Designing an antibody Fv against bacterial acyl carrier protein

The site on this small acidic protein posed a mixed chemical problem. Carboxylates lay close beside exposed hydrophobic side chains, so a binder had to cover the nonpolar surface without stranding charged groups away from water. All structures and all gains or losses in binding described here were computed, and none was checked by experiment.

Target sequence: MDRSKLLEQVVDVIADTLSVKKEAINEDTNLVDDIQVDSLDMVDLVLAIEQEFGIEIKDEDITPDIKTIKDVVELLEKYLKI

Starting Fv: VH: QVQLQESGPGLVKPSETLSLTCTVSGGSINNFRYRWGWIRQPPGKGLEWIGSIDYWGITKYNPSLKSRVTISVDTSKNQFSLKMNSMTAADTAVYYCARGQKLLAPSRPGKLVSAIAYWGQGTLVTVSS VL: QSALTQPPSVSGAPGQRVAISCTGSSANIGDGTDFHWYQQLPRTAPKLLIYGNDERPSGVPDRFSGSQSGTSASLVITGLQPEDEADYFCQSTDDRDRRVVFGTGTKVTVL

Backbone model:
Amino acid sequence: MDRSKLLEQVVDVIADTLSVKKEAINEDTNLVDDIQVDSLDMVDLVLAIEQEFGIEIKDEDITPDIKTIKDVVELLEKYLKI
Amino acid sequence: QVQLQESGPGLVKPSETLSLTCTVSGGSINNFRYRWGWIRQPPGKGLEWIGSIDYWGITKYNPSLKSRVTISVDTSKNQFSLKMNSMTAADTAVYYCARGQKLLAPSRPGKLVSAIAYWGQGTLVTVSS
Amino acid sequence: QSALTQPPSVSGAPGQRVAISCTGSSANIGDGTDFHWYQQLPRTAPKLLIYGNDERPSGVPDRFSGSQSGTSASLVITGLQPEDEADYFCQSTDDRDRRVVFGTGTKVTVL
Repeated sequence: MDRSKLLEQVVDVIADTLSVKKEAINEDTNLVDDIQVDSLDMVDLVLAIEQEFGIEIKDEDITPDIKTIKDVVELLEKYLKI
Repeated sequence: QVQLQESGPGLVKPSETLSLTCTVSGGSINNFRYRWGWIRQPPGKGLEWIGSIDYWGITKYNPSLKSRVTISVDTSKNQFSLKMNSMTAADTAVYYCARGQKLLAPSRPGKLVSAIAYWGQGTLVTVSS
Repeated sequence: QSALTQPPSVSGAPGQRVAISCTGSSANIGDGTDFHWYQQLPRTAPKLLIYGNDERPSGVPDRFSGSQSGTSASLVITGLQPEDEADYFCQSTDDRDRRVVFGTGTKVTVL
């Protein structure tokens, strides 16, 4: 899977899960600062990503360092081995 | 199995500050899946939510109490705390700590629902001169 | 913070059906708001009984059921048993603000 396609899919999942407009988010968007995600929203997002991509994300991989959409994509690249 | 236990003084004088601590055992407080909260119940009366704190340190408070309340976490002790300023007789209540989390909703596939899943046993705080 | 309205008490004989209403206002309750229910046995802490309007946690008997319509919710207990004598509280969740609002509480008495 191409990284730009992965980014588009991640943006779609995040927009649907958090009820935000796709046009308002991009890879530099900060989850907390820009769209006011809290940790329980992150649980929703993790479940939605796992279901979309057929993976199981380990809790220890969800660290405070995950701040932007780009960080989410990079985490996914590890699990999808791309 | 996770357990929550409140501790702190049972008696507070009017105008003083209440400090309560909740000790979490059987699991780590430092987990993005959980929100940690305080609820109180005046004797013989209903439940009142005070506030909560999450993994990123984001706090939410009951608007009617917000000016007097601080909730904080000490991950090294596996504890979270309530500080409430300017106590009055109306603040006499049983104080509960609690853990909130997302739960699976089988009737709504792919959805999670937030609920207060675990409660401490409660500690009575009396405000009296 | 406004409370959700519940009847102060309901009663029934063993084996009977009781229902507890939980009524919010449009100011406190939006469309699609989930309701939760807590059971508080005498001199104990509340326990999660029903979440997400109609979901039962593991260990809660199927004689407890919940439903939601508009800004109101209902808890039904069928086959009422002596151990069901307790206080019952509904709760709404405002997903935007993460605010928690509890109902006024209902005492269930088993006759």

Numbering is sequential along each chain rather than by an antibody scheme. Binder residues are marked VH or VL, and unmarked residues belong to the target. Each round was compared with the incumbent, the best design up to that point.

Round 1. VH N31S + VH Y55I + VL R98K scored far below the starting design. VH Tyr55 had rested against Pro64 and VL Arg98 had formed salt bridges with Asp38 and Asp41, while VH Asn31 had no stable contact. The variant could not be placed reliably on the target, and no single change could be blamed.

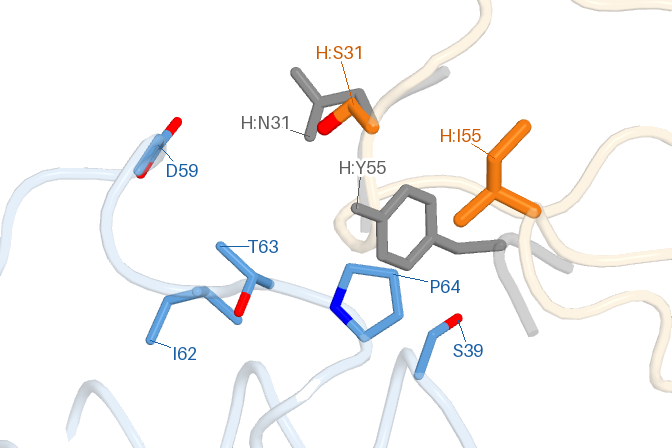
VH Y55I and N31S laid onto the earlier pose near Ser39, Asp59 and Pro64, with old side chains gray, new ones orange and target residues blue. Each close-up shows one of several predicted models, with close polar atoms joined by dashes; the description keeps to bonds found in a majority of the models.

Round 2. VH Y34H + VH R35V + VH Y55R was predicted to bind much worse, with no dependable pose. VH Tyr34 had only grazed Ser39. Valine could not reproduce the salt bridge from VH Arg35 to Asp38, and arginine brought a charge to the position facing nonpolar Pro64. Either might have contributed.

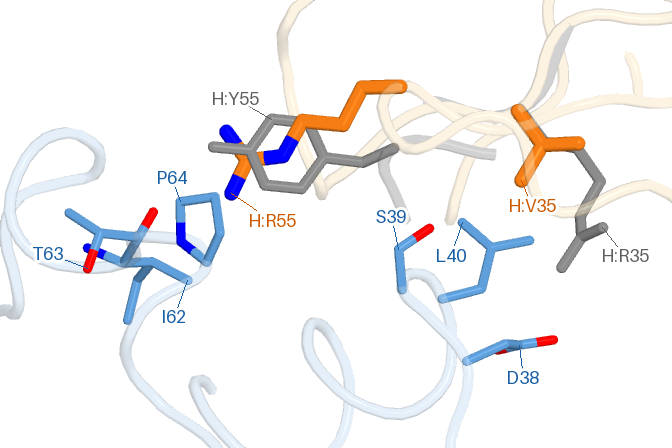
VH Y55R and R35V laid onto the earlier pose near Asp38, Leu40 and Pro64.

Round 3. With VH F32W + VH R33H + VH R35T, predicted binding was essentially unchanged. Salt bridges from VH Arg33 to Asp59 and from VH Arg35 to Asp38 disappeared. VH Trp32, however, kept the phenylalanine's packing on Met42, Val43 and Ile62, reached Val46 and hydrogen-bonded to Asp59. Gains and losses may have cancelled, and the starting design remained the incumbent.

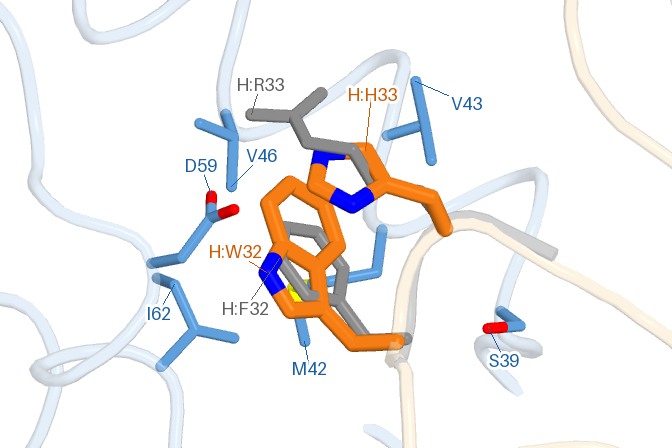
VH F32W and R33H with Met42, Val43, Val46, Asp59 and Ile62.

Round 4. VH F32G was computed to be strongly unfavorable. The phenyl ring in CDR-H1 had covered Met42, Val43 and Ile62, and without it no credible complex emerged. This single change suggested that filling the hydrophobic patch anchored the interface, although glycine may also have loosened the loop.

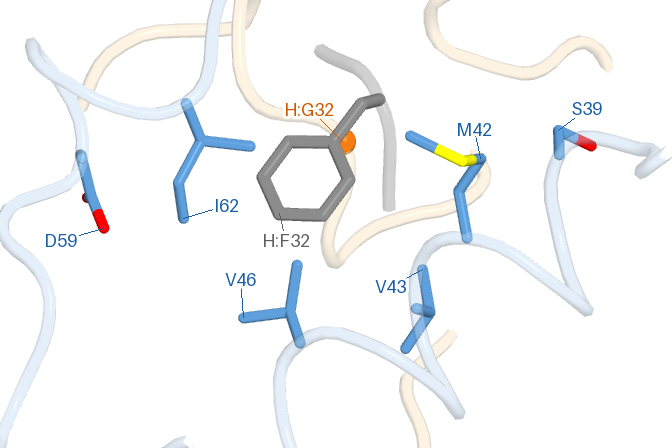
VH F32G with Met42, Val43, Val46 and Ile62.

Round 5. VH R35Q + VH G100L scored above the starting design and became the incumbent. VH Gln35 replaced the Asp38 salt bridge with a neutral hydrogen bond and still lay against Leu40. In CDR-H3, VH Leu100 brushed Leu40, where glycine had made no lasting contact. A charge at VH 35 thus appeared dispensable, though the credit could not be divided.

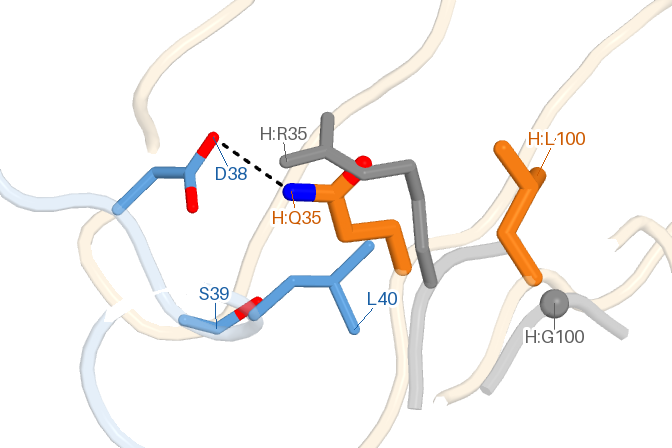
VH R35Q and G100L with Asp38, Ser39 and Leu40.

Round 6. VH Y55M reduced predicted binding. Methionine touched Ile62 and Thr63 as well as the tyrosine's partner, Pro64, but the backbone hydrogen bond from VH Phe32 to Ser39 was lost. A rigid ring may have suited the proline better than a flexible chain, despite its narrower reach.

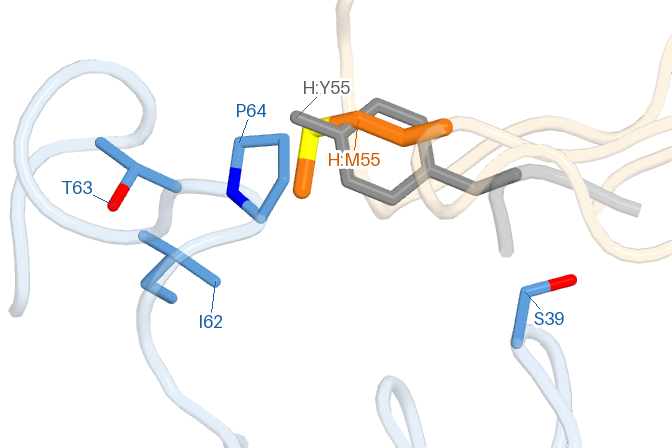
VH Y55M with Ile62, Thr63 and Pro64.

Round 7. VH L100V scored about level with the incumbent and was not kept. Both side chains only skimmed Leu40, which probably explained the indifference to aliphatic size.

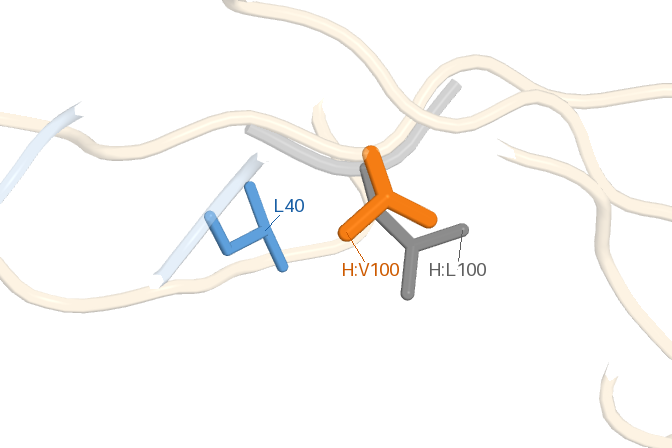
VH L100V beside Leu40.

Round 8. VH F32L + VH L112Y + VH S114I was predicted to bind far worse and gave no trustworthy pose. VH Leu112 had packed against Leu47, and VH Ser114 had lightly touched Leu40. Losing the ring at VH 32 was a plausible cause, given round 4, but added bulk in CDR-H3 could also have interfered.

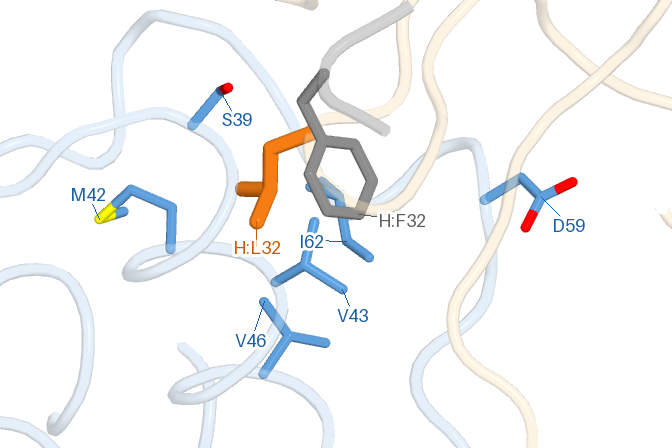
VH F32L with Met42, Val43, Val46 and Ile62.

Round 9. VH D54L + VH Y55F + VL R98K scored far below the incumbent, leaving the binding mode uncertain. VH Asp54 had sat close to the like charge of Asp38, but it also hydrogen-bonded to the Ser39 backbone, which a leucine side chain could not do. The simultaneous changes facing Pro64 and the Asp38/Asp41 pair prevented attribution.

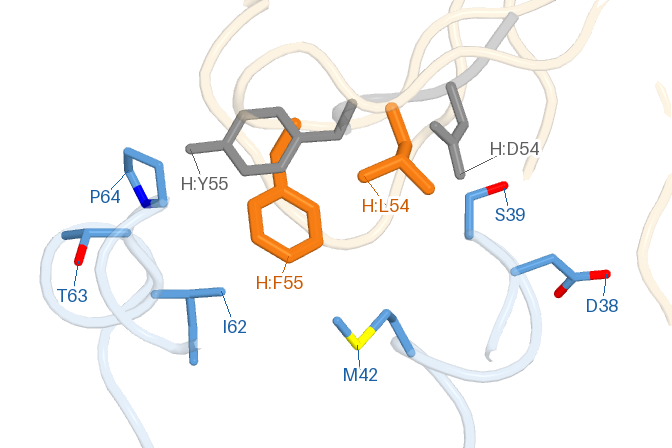
VH Y55F and D54L with Asp38, Ser39 and Pro64.

Round 10. VH I58T improved predicted binding and was carried forward. In CDR-H2, isoleucine had pressed against Val32 and Asp38, whereas threonine only just reached Val32. VH Trp56 gained contact with Pro64, and VH Asp54 no longer crowded Asp38. A smaller, polar residue beside the carboxylate may have let the loop settle more comfortably, even though VH Phe32 lost its hydrogen bond to Ser39.

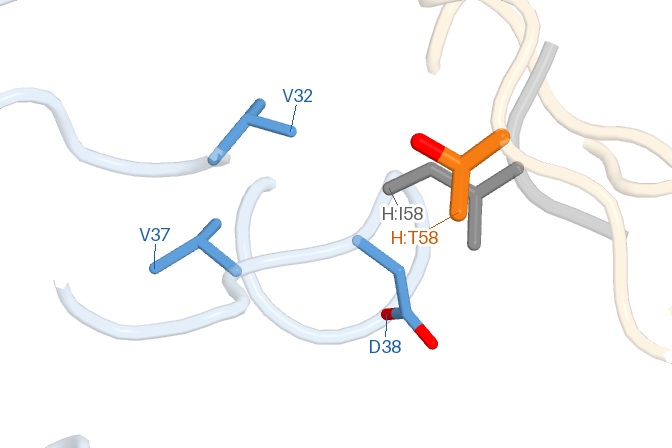
VH I58T with Val32, Val37 and Asp38.

Round 11. VH F32H + VH L100H + VL R98N was computed to be highly unfavorable, and no convincing pose was found. Polar imidazoles replaced hydrophobic side chains at the Met42 patch and near Leu40. Asparagine also lacked the charge with which VL Arg98 had paired with Asp41. Any of these could have mattered.

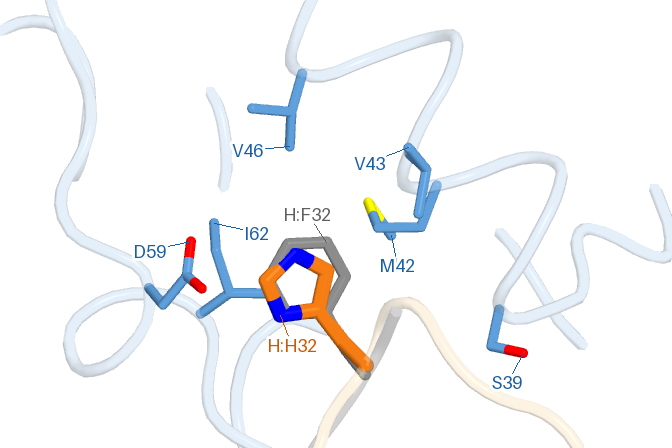
VH F32H laid onto the earlier pose near Met42, Val43, Val46 and Ile62.

Round 12. VH D54S sharply reduced predicted binding. Aspartate had packed on Ser39 and hydrogen-bonded to its backbone, and the serine variant yielded no reliable complex. Being small and polar was apparently not sufficient here, but the contacts did not explain so large a drop.

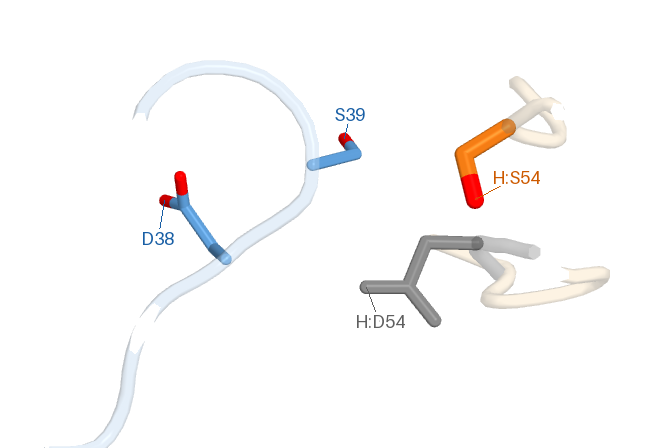
VH D54S with Asp38 and Ser39.

Round 13. VH Y55T + VH L112F + VL R98L scored well below the incumbent, a large loss. VH Phe112 added Ala48 to the existing Leu47 contact, but VH Thr55 let go of the Ile62–Pro64 loop and VL Leu98 lost Gln36 and Asp41. The Fv shifted, drawing VH Gln35 away from Asp38 and Leu40. A new salt bridge from VH Arg33 to Glu50 evidently did not compensate.

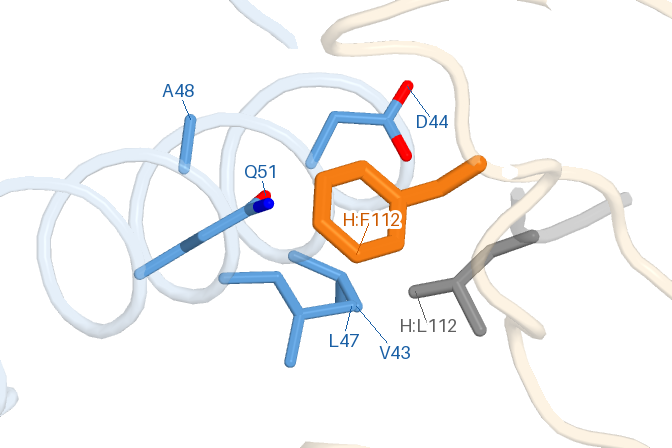
VH L112F with Val43, Leu47 and Ala48.

Round 14. VH F32W + VH R33K + VH D54G was predicted to bind better and became the incumbent. VH Trp32 covered the hydrophobic patch and restored the backbone hydrogen bond to Ser39, while VH Lys33 preserved the Asp59 salt bridge. VH Gly54 made little contact with Ser39, but VH Gln35 now hydrogen-bonded to that residue's backbone, giving up its bond to Asp38.

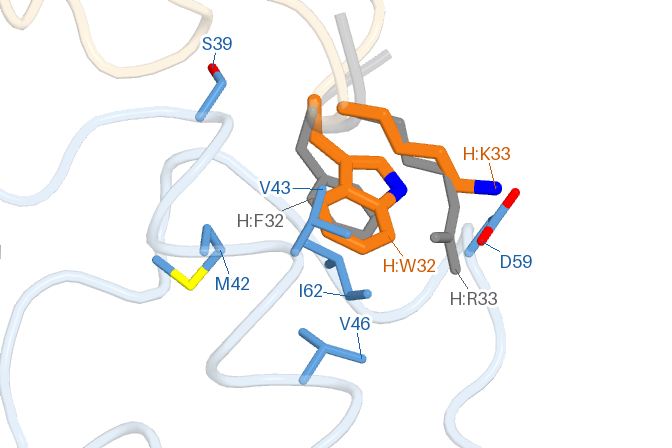
VH F32W and R33K with Ser39, Met42, Val43, Ile62 and Asp59.

Round 15. The reversion VH G54D was computed to be unfavorable, isolating a benefit from glycine in this background. Aspartate regained its bond to the Ser39 backbone, and VH Gln35 lost its bonds to Ser39 and returned to Asp38. Glycine probably left room for the glutamine or allowed a backbone shape that neither aspartate nor serine favored.

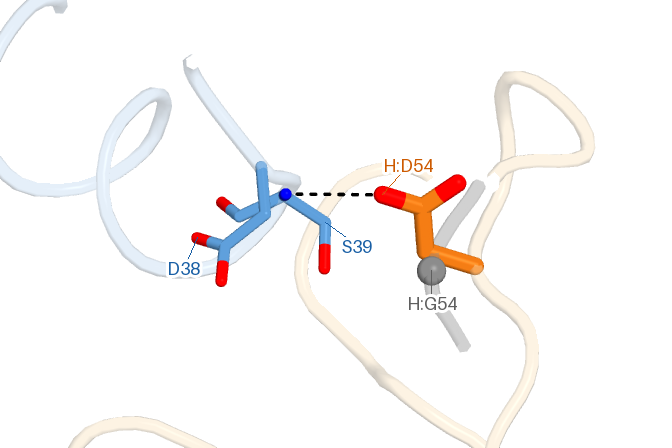
VH G54D with Asp38 and Ser39.

Round 16. VH Y34F + VH L112G + VL R98K scored below the incumbent. VH Phe34 lacked the tyrosine's backbone hydrogen bond to Ser39, VH Gly112 traded Leu47 packing for a backbone bond to Asp44, and VL Lys98 failed to hold Asp41. Their separate costs remained unresolved.

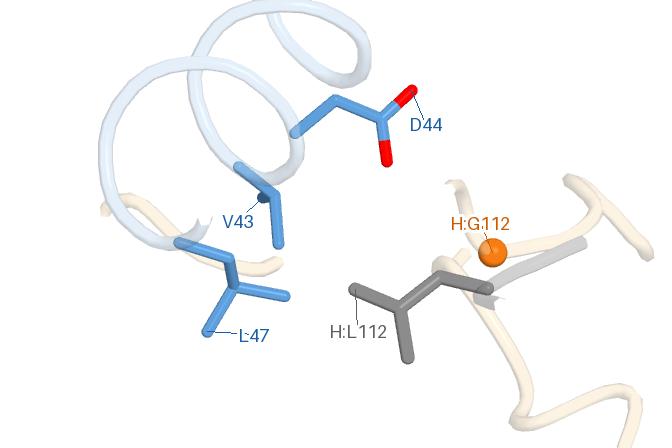
VH L112G with Val43, Asp44 and Leu47.

The best design was therefore that of round 14, carrying VH F32W + R33K + R35Q + D54G + I58T + G100L. It scored far above the start, and its interface was predicted with confidence.

Final Fv: VH: QVQLQESGPGLVKPSETLSLTCTVSGGSINNWKYQWGWIRQPPGKGLEWIGSIGYWGTTKYNPSLKSRVTISVDTSKNQFSLKMNSMTAADTAVYYCARLQKLLAPSRPGKLVSAIAYWGQGTLVTVSS VL: QSALTQPPSVSGAPGQRVAISCTGSSANIGDGTDFHWYQQLPRTAPKLLIYGNDERPSGVPDRFSGSQSGTSASLVITGLQPEDEADYFCQSTDDRDRRVVFGTGTKVTVL

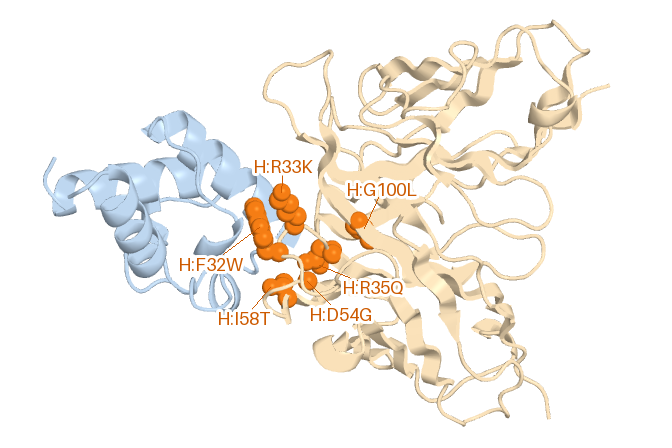
The final complex, with the target pale blue, the binder pale orange and side chains that differ from the start as orange spheres.

For this target, the predictions favored a large aromatic at VH 32 over Met42, Val43, Val46 and Ile62, with VH Tyr55 and VH Trp56 against the Pro64 loop. Around Asp38 and Ser39 they favored neutral hydrogen bonding and little bulk: glutamine at VH 35, glycine at VH 54 and threonine at VH 58, which bonded to the Val37 backbone in the final model. Leucine or valine served at VH 100 beside Leu40, and VH Leu112 covered Leu47.

Positive side chains met the surrounding acids, pairing VH Lys33 with Asp59, VH Lys60 with Asp38, VH Lys102 with Asp44 and VL Arg98 with Asp41. Every variant replacing VL Arg98 scored lower, though always alongside other changes. The clearest changes to avoid, each computed to be unfavorable alone, were glycine at VH 32, methionine at VH 55, and serine or a restored aspartate at VH 54.